The starting design was an antibody Fv that had no reliably modelled position on its target, the HicA-family toxin of a toxin-antitoxin system. All structures and binding effects described here were computed, and none was measured in an experiment.

Target sequence: MKYSELEKKLKEFGCFDTGKQVNGHPLWFSPITEKRFKMSNHKSKEVATGTLKSILKDAGINNN

Starting design: VH: EVQLVQSGAEVKKPGESLKISCKGSGYIFENDRIGWVRQMPGKGLEWMGDIYPYAEHEYYSEKFKVQVTISADKSISTAYLQWSSLKASDTAMYYCARYKEGGGGAMAYWGQGTLVTVSS VL: DIVMTQTPLSLSVTPGQPASISCRSSQSLVISDGRSRLHWYLQKPGQSPQLLIYEASNRYEGVPDRFSGSGSGTDFTLKISRVEAEDVGVYYCMQSLRIPATFGQGTKVEIK

Predicted starting complex, target first:
Amino acid sequence: MKYSELEKKLKEFGCFDTGKQVNGHPLWFSPITEKRFKMSNHKSKEVATGTLKSILKDAGINNN
Amino acid sequence: EVQLVQSGAEVKKPGESLKISCKGSGYIFENDRIGWVRQMPGKGLEWMGDIYPYAEHEYYSEKFKVQVTISADKSISTAYLQWSSLKASDTAMYYCARYKEGGGGAMAYWGQGTLVTVSS
Amino acid sequence: DIVMTQTPLSLSVTPGQPASISCRSSQSLVISDGRSRLHWYLQKPGQSPQLLIYEASNRYEGVPDRFSGSGSGTDFTLKISRVEAEDVGVYYCMQSLRIPATFGQGTKVEIK
Repeated sequence: MKYSELEKKLKEFGCFDTGKQVNGHPLWFSPITEKRFKMSNHKSKEVATGTLKSILKDAGINNN
Repeated sequence: EVQLVQSGAEVKKPGESLKISCKGSGYIFENDRIGWVRQMPGKGLEWMGDIYPYAEHEYYSEKFKVQVTISADKSISTAYLQWSSLKASDTAMYYCARYKEGGGGAMAYWGQGTLVTVSS
Repeated sequence: DIVMTQTPLSLSVTPGQPASISCRSSQSLVISDGRSRLHWYLQKPGQSPQLLIYEASNRYEGVPDRFSGSGSGTDFTLKISRVEAEDVGVYYCMQSLRIPATFGQGTKVEIK
């Protein structure tokens, strides 16, 4: 899954880019968990399996 | 105490513009997500979209995406629902609601509703 | 869109008797921590909707304990242990997992 595809999935659950960055990474917000988490400016890059799992957990989204 | 006060009832003709408001009070600004819900006469509830005023971020139901604009002015704790050109099918009650903090997207605080009547 | 289906759509109840309303979703509403994004509302005649139950089973503050919610995933139930006159109105379930949020068709509860 590319970061662009992950962004589309996150948006379907109401997550969004806050417009802020941490160490050059865009900071996203999940209304499900009320947590913020880092994404990537490299939209076409594949998301590492461990990173994908961590992001989905922080967002409160099941990986299915 | 959380309160949502909506603007008054409107009687309009097809093709006219309209902007209705929802003013919030008595709550913490950072969790200020406001949704809009339509109820057509004698019908059920329909979620139209919401706004997170802190991030100025909106989501729309695809059904309403081209028909309305959702906006907010966080300096006066007010959300808006706006039509550029009303249709008779827009005749409905419109509610604003705020989500419960930690409620998983449950809408806990509801405005009194704004009745919009569009008739030729 | 996630389709929410309520049954029955109308219910006529003798005062003091129990009532039960079913809500089914076209997709699982479970989030990563096991909770379900399913909520129940009551709209009394001439009033705005009011929250009764959030996340399937949590009673909202001020809601009488005769109201209870159960279920997970796709199948949910709202129960009223003893229906009172003030419980008349239309009951809605709503999912908040995916955009757009969607409501069931509503269940109208009346007193016989």

Binder residues are labelled VH or VL and numbered sequentially along each chain. Each design was made from, and compared with, the best one so far, called the template.

## Design 1: VL S32D + R98Y

These replacements put an acid into CDR-L1 and exchanged a CDR-L3 arginine for tyrosine. Neither old residue had contacts that could be assigned. The variant was predicted to bind more weakly than the template. Its placement also remained uncertain, so no contact explained the decline, and the pair was dropped.

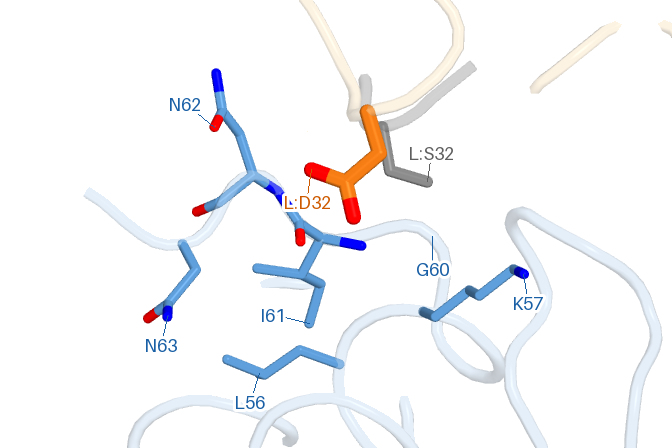
VL S32D is shown with the old side chain in gray, the new one in orange, and target residues including K57, G60 and N62 in blue. Each close-up shows one of several predicted models, with close polar atoms joined by dashes; a bond that most other predictions lack is treated as absent in the text.

## Design 2: VH R33F + VL S32D

The same aspartate was paired with a phenylalanine in place of a CDR-H1 arginine, whose partners were likewise unknown. The modelled result was a poorer binder than the template, still without a settled position. The aspartate shared with design 1 was a possible cause, but it had not been tested alone.

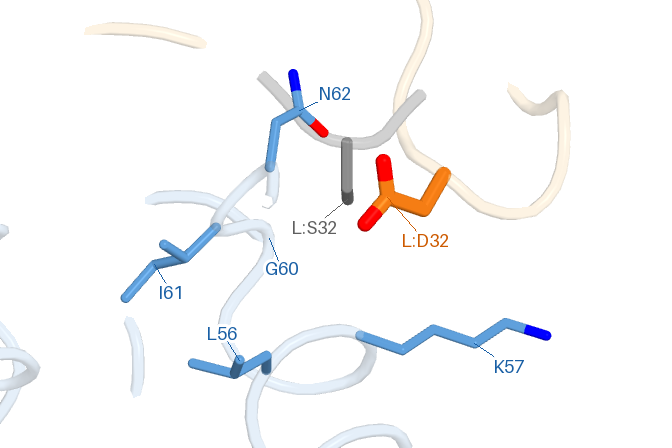
VL S32D is shown with target L56, K57, G60, I61 and N62.

## Design 3: VL L97A

A CDR-L3 leucine with no assignable contacts was trimmed to alanine. Predicted affinity held about level. Removing most of this hydrophobic side chain did not settle the Fv on the target, and the template stayed as it was.

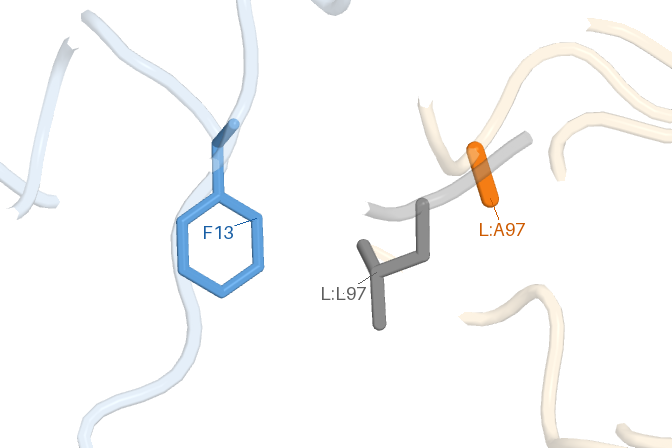
VL L97A is shown with target F13.

## Design 4: VL L97V

The same leucine became valine, a shorter branched residue. Computed target engagement was comparable to the template's, and the placement was again unresolved. Together with the alanine, this suggested that side-chain size here mattered little at this stage. Leucine was retained.

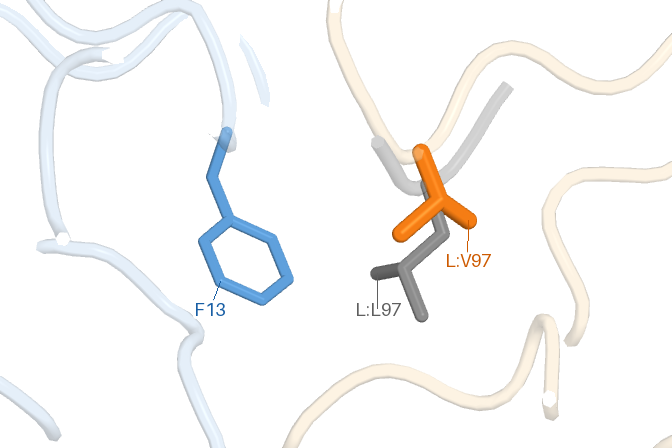
VL L97V is drawn alongside target F13.

## Design 5: VH H57Y + VL I31N

A CDR-H2 histidine became a larger aromatic, and a CDR-L1 isoleucine became a polar amide. Neither had a defined partner beforehand. This variant was expected to show weaker binding than the template. With no dependable structure, the loss could not be traced to either replacement, and both were discarded.

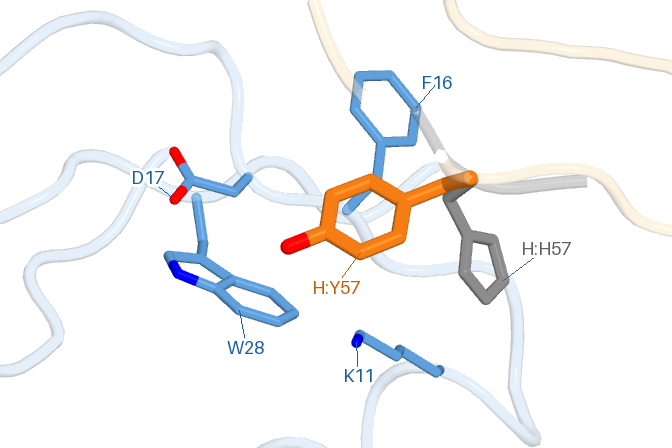
VH H57Y is shown with target K11, F16, D17 and W28, with the old binder laid onto the new pose.

## Design 6: VH E101K

This replacement reversed the charge of a CDR-H3 glutamate whose contacts were unknown. The prediction was a far better binder than the template. The Fv now took a defined position, with the lysine just grazing target E34. Because that contact was so slight, the gain may have come more from removing repulsion between two acids than from a new bond. This design became the template.

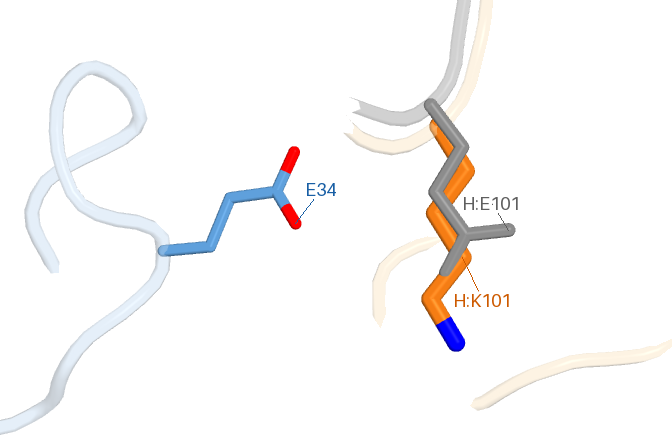
VH E101K is shown with target E34.

## Design 7: VH Y59I + VL I31W

VH Y59 lay against target G14 and F16 and hydrogen-bonded to the backbone of target C15, while VL I31 rested on target I32. With both replaced, predicted affinity fell sharply. The Fv lost its defined position, and the pair was rejected. Tryptophan may have been too bulky for its site, although its effect could not be separated from the change at VH 59.

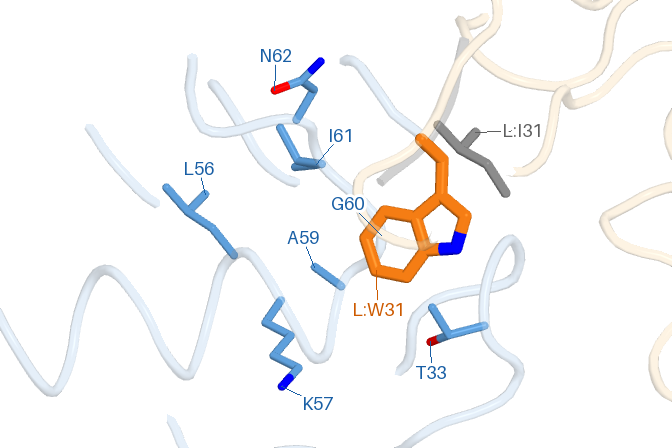
VL I31W is shown with target residues including T33, L56, G60 and N62.

## Design 8: VH E30T + VL I99T

Threonine replaced both VH E30, which formed a salt bridge with target R36, and VL I99, which touched target G14 and shared a backbone hydrogen bond with target E12. Modelled engagement was greatly reduced, and no reliable placement survived. Losing either the charge pair or the isoleucine's hydrophobic surface could have been responsible. The template kept both original residues.

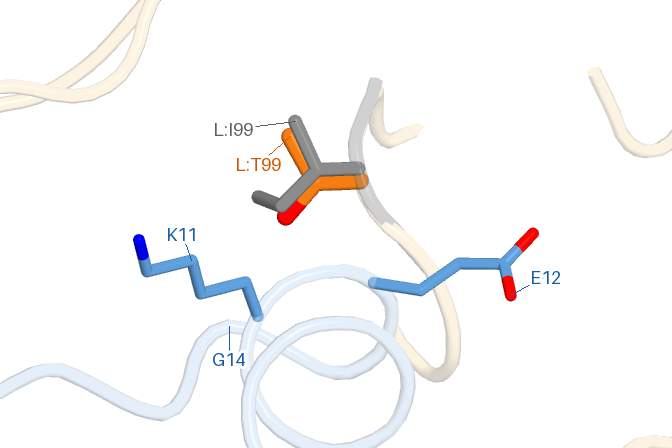
VL I99T is shown with target K11, E12 and G14.

## Design 9: VL V30R + I31T

In CDR-L1, the backbone of VL V30 hydrogen-bonded to target N62, and VL I31 leaned on target I32. The variant was predicted to bind on par with the template. Both contacts persisted, plausibly because a backbone bond can survive a side-chain change and threonine keeps isoleucine's branched shape. Neither replacement was carried forward.

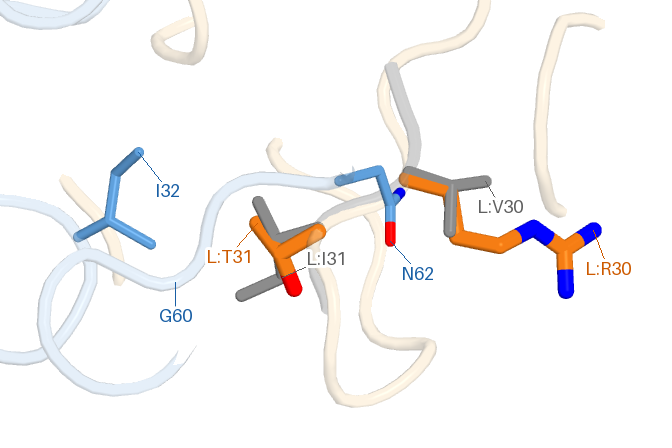
VL V30R + I31T is shown with target I32, G60 and N62.

## Design 10: VH N31D

VH N31 sat against target F29 and hydrogen-bonded to target R36. Aspartate kept its shape but added a negative charge. The computed result was a far poorer binder than the template.

The aspartate only brushed target R36, forming no salt bridge. VH R33 gained contact with target F29 and P31, and VH Y52 bonded to target R36. Meanwhile, VH A55 left target F16, and VL V30 and S32 lost hydrogen bonds to target N62 and G60. A charge beside the aromatic target F29 may have been costly enough to shift the whole interface. Asparagine stayed.

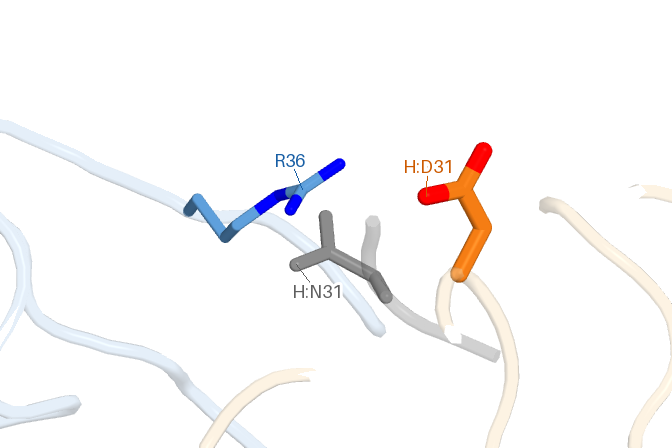
VH N31D is shown with target R36, with the old binder laid onto the new pose.

## Design 11: VH A55Y + VL I31M

The small VH A55 in CDR-H2 touched only target F16, and VL I31 touched target I32. As a result of these replacements, predicted affinity increased.

The tyrosine spread across target F16, T18, F29 and R36, while the methionine kept the isoleucine's contact. VH Y54 also reached target K20, and the VL S32 backbone bonded to target N62, although VH N31 lost its bond to target R36. The ring's broader coverage was a plausible explanation, but neither replacement was tested alone. Both entered the template.

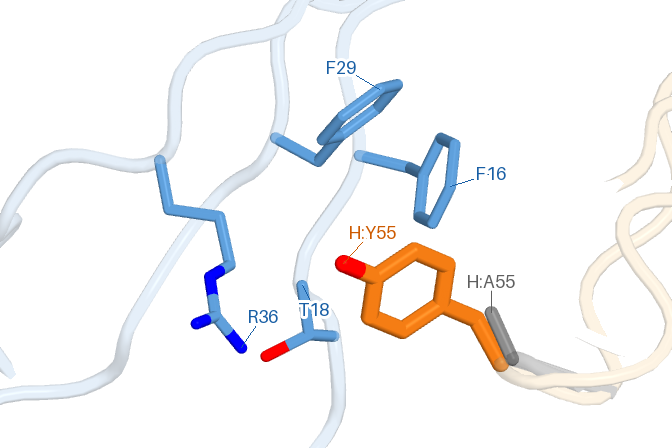
VH A55Y is shown with target F16, T18, F29 and R36.

## Design 12: VH Y52F + VL R37F

VH Y52 lay on target F16 and F29, whereas VL R37 scarcely reached target I32. With phenylalanine at both positions, predicted engagement was comparable to the template's.

VH F52 kept both aromatic partners, and VL F37 settled onto target I32. CDR-L1 rearranged: VL M31 moved from target I32 to N62, and hydrogen bonds were both gained and lost along the loop. These exchanges may have cancelled out, and the template was unchanged.

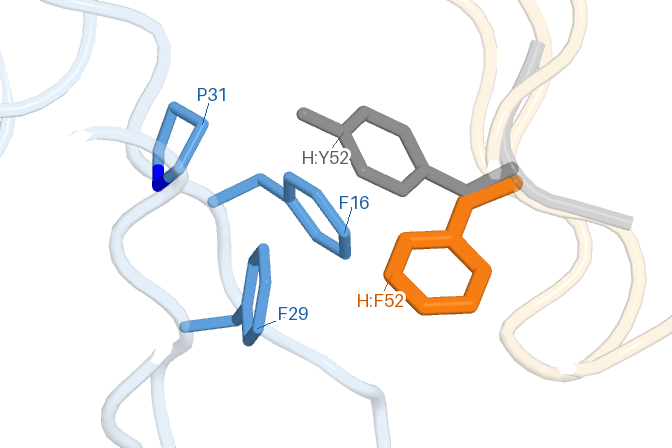
VH Y52F is shown with target F16, F29 and P31.

## Design 13: VH Y52F + Y55F

Two CDR-H2 tyrosines lost their hydroxyls. Both had contacted target F16 and F29, and VH Y55 also met target T18 and R36. The variant was expected to bind more weakly than the template. Yet all those contacts remained, and VH F55 added target K20, so the contacts did not explain the loss. A hydroxyl may suit the polar rim of this patch. Both tyrosines were kept.

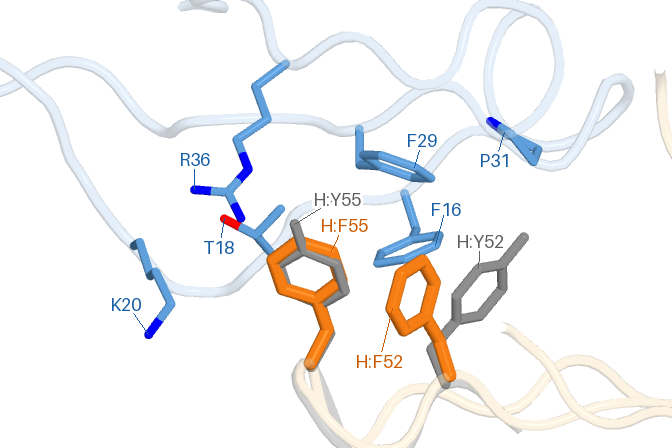
VH Y52F + Y55F is shown with target residues including F16, T18, K20, F29 and R36.

## Design 14: VH Y59G + VL M31D

VH Y59 covered target K11, G14 and F16 and bonded to the target C15 backbone, while VL M31 rested on target I32. The new design was modelled as about equal to the template.

Glycine made no lasting contact. The aspartate still touched target I32, and its backbone bonded to target N62 as VL S32 lost its own backbone bond there. Either the tyrosine mattered less than its contacts implied, or the aspartate compensated. The pair was not adopted.

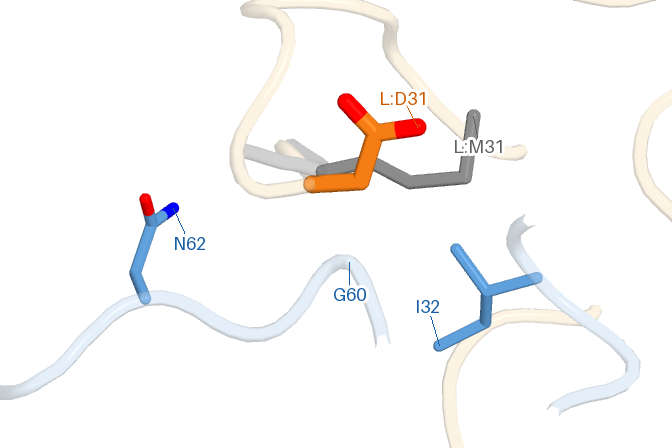
VL M31D is shown with target I32, G60 and N62.

## Design 15: VH Y55R + G102F

VH Y55 spanned target F16, T18, F29 and R36, and the backbone of VH G102 hydrogen-bonded to target E34. With these replacements, computed affinity dropped steeply.

The arginine merely skimmed target T18, and VH Y54 lost target K20. VH F102 kept the backbone bond and added packing against target E34. The likelier problem was exchanging a ring for a positive charge near target K20 and R36, though losing glycine's flexibility could also have hurt. Both were dropped.

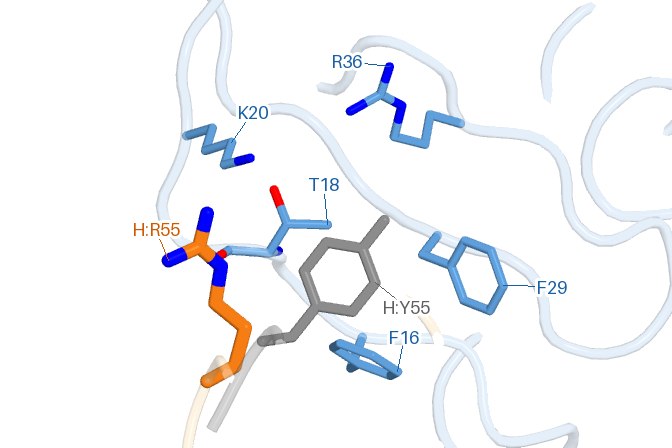
VH Y55R is shown with target F16, T18, K20, F29 and R36.

## Design 16: VL R98F + I99H

VL R98 formed a salt bridge with target E12 and lay against target F13. VL I99 touched target G14 and bonded backbone to backbone with target E12. Predicted engagement was reduced relative to the template.

Of these contacts only the salt bridge disappeared, while VL L97 gained target I32. This pointed to the lost charge pair, without ruling out a cost from histidine. Neither replacement was kept.

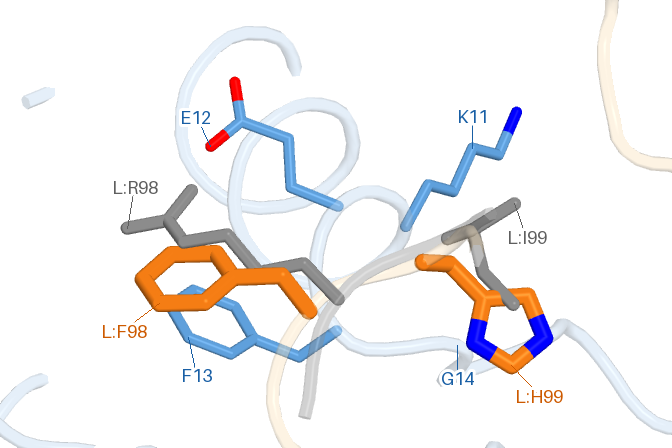
VL R98F + I99H is shown with target K11, E12, F13 and G14.

## Design 17: VL M31I + S32L

VL M31, which touched target I32, reverted to isoleucine. Leucine replaced VL S32, which had both packed against and hydrogen-bonded to target G60 and N62. The variant was predicted to bind more strongly than the template.

Isoleucine kept the contact with target I32. Leucine retained the serine's packing and reached target K57 as well, although its only remaining hydrogen bond joined its backbone to that of target G60. Added nonpolar contact probably outweighed the lost bonds, but the reversion may have contributed. This design became the template.

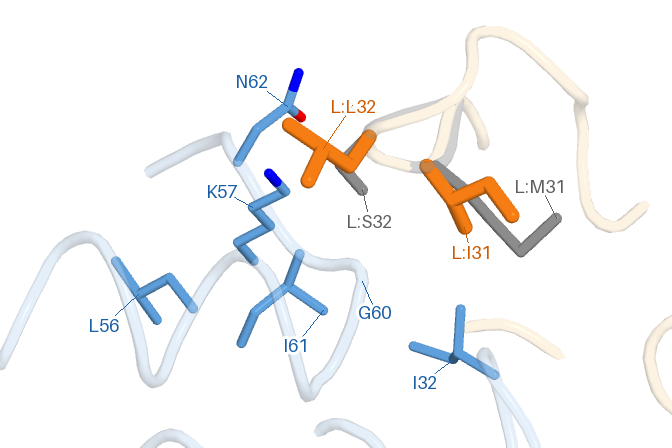
VL M31I + S32L is shown with target residues including I32, K57, G60 and N62.

## Design 18: VH Y54K + VL L32S

VH Y54 rested on target K20, and VL L32 on target K57, G60 and N62. With lysine and serine in their places, the prediction was a poorer binder than the template.

The lysine found no stable partner, perhaps because target K20 repelled it. The serine regained a hydrogen bond to the target G60 backbone but no longer packed against target K57 or N62. Either loss could have mattered, and the template stood.

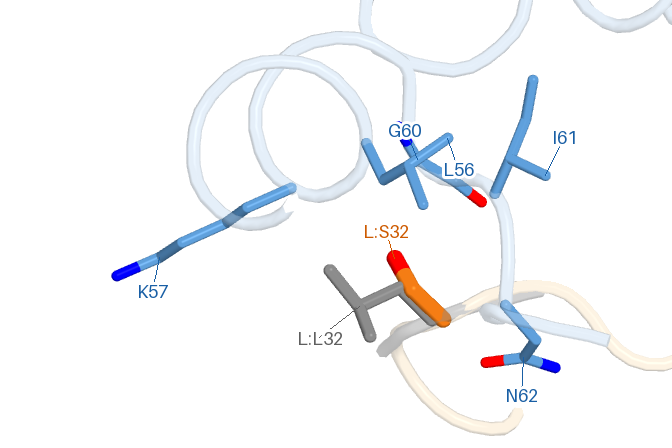
VL L32S is shown with target L56, K57, G60, I61 and N62.

## The resulting Fv

Design 17 was the best overall, with a confidently modelled interface and far better predicted binding than the start. It carried VH A55Y + VH E101K + VL S32L, with VL 31 back at its original isoleucine.

Final design: VH: EVQLVQSGAEVKKPGESLKISCKGSGYIFENDRIGWVRQMPGKGLEWMGDIYPYYEHEYYSEKFKVQVTISADKSISTAYLQWSSLKASDTAMYYCARYKKGGGGAMAYWGQGTLVTVSS VL: DIVMTQTPLSLSVTPGQPASISCRSSQSLVILDGRSRLHWYLQKPGQSPQLLIYEASNRYEGVPDRFSGSGSGTDFTLKISRVEAEDVGVYYCMQSLRIPATFGQGTKVEIK

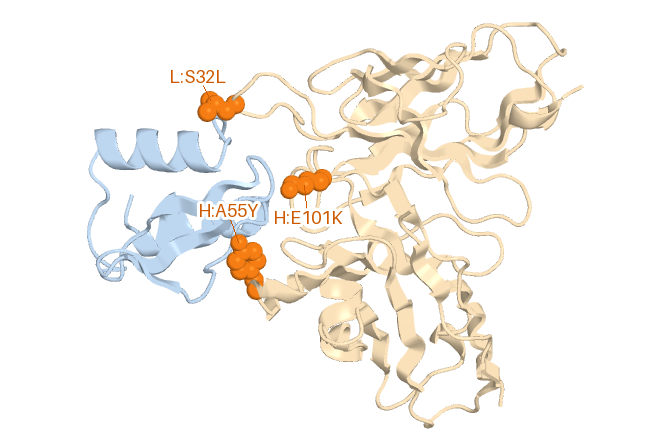
The whole final complex is shown with the target in pale blue, the binder in pale orange, and side chains that differ from the start as orange spheres.

## What this target wants from a binder

The predictions favored an aromatic CDR-H2. VH Y52, Y55, H57 and Y59 gathered around target F16, with VH Y52 also reaching target F29, VH Y55 target T18, and VH Y54 target K20. Tyrosine was the best-supported choice at VH 55, whereas VH Y59 was dispensable in one pairing. In CDR-H3, lysine rather than glutamate at VH 101 gave the clearest predicted gain, next to the backbone bond from VH G102 to target E34.

In CDR-L3, the predictions favored arginine at VL 98 to pair with target E12, flanked by hydrophobic VL L97 and I99 against target F13 and G14. In CDR-L1 they favored leucine at VL 32, across target K57, G60 and N62, while VL 31 accepted several small or medium side chains against target I32.

The clearest things to avoid were acids at VH 31 and VH 101. Evidence from paired replacements, which was less certain, also argued against positive charges at VH 54 and 55, tryptophan at VL 31, and removing the charge of VH E30 or VL R98.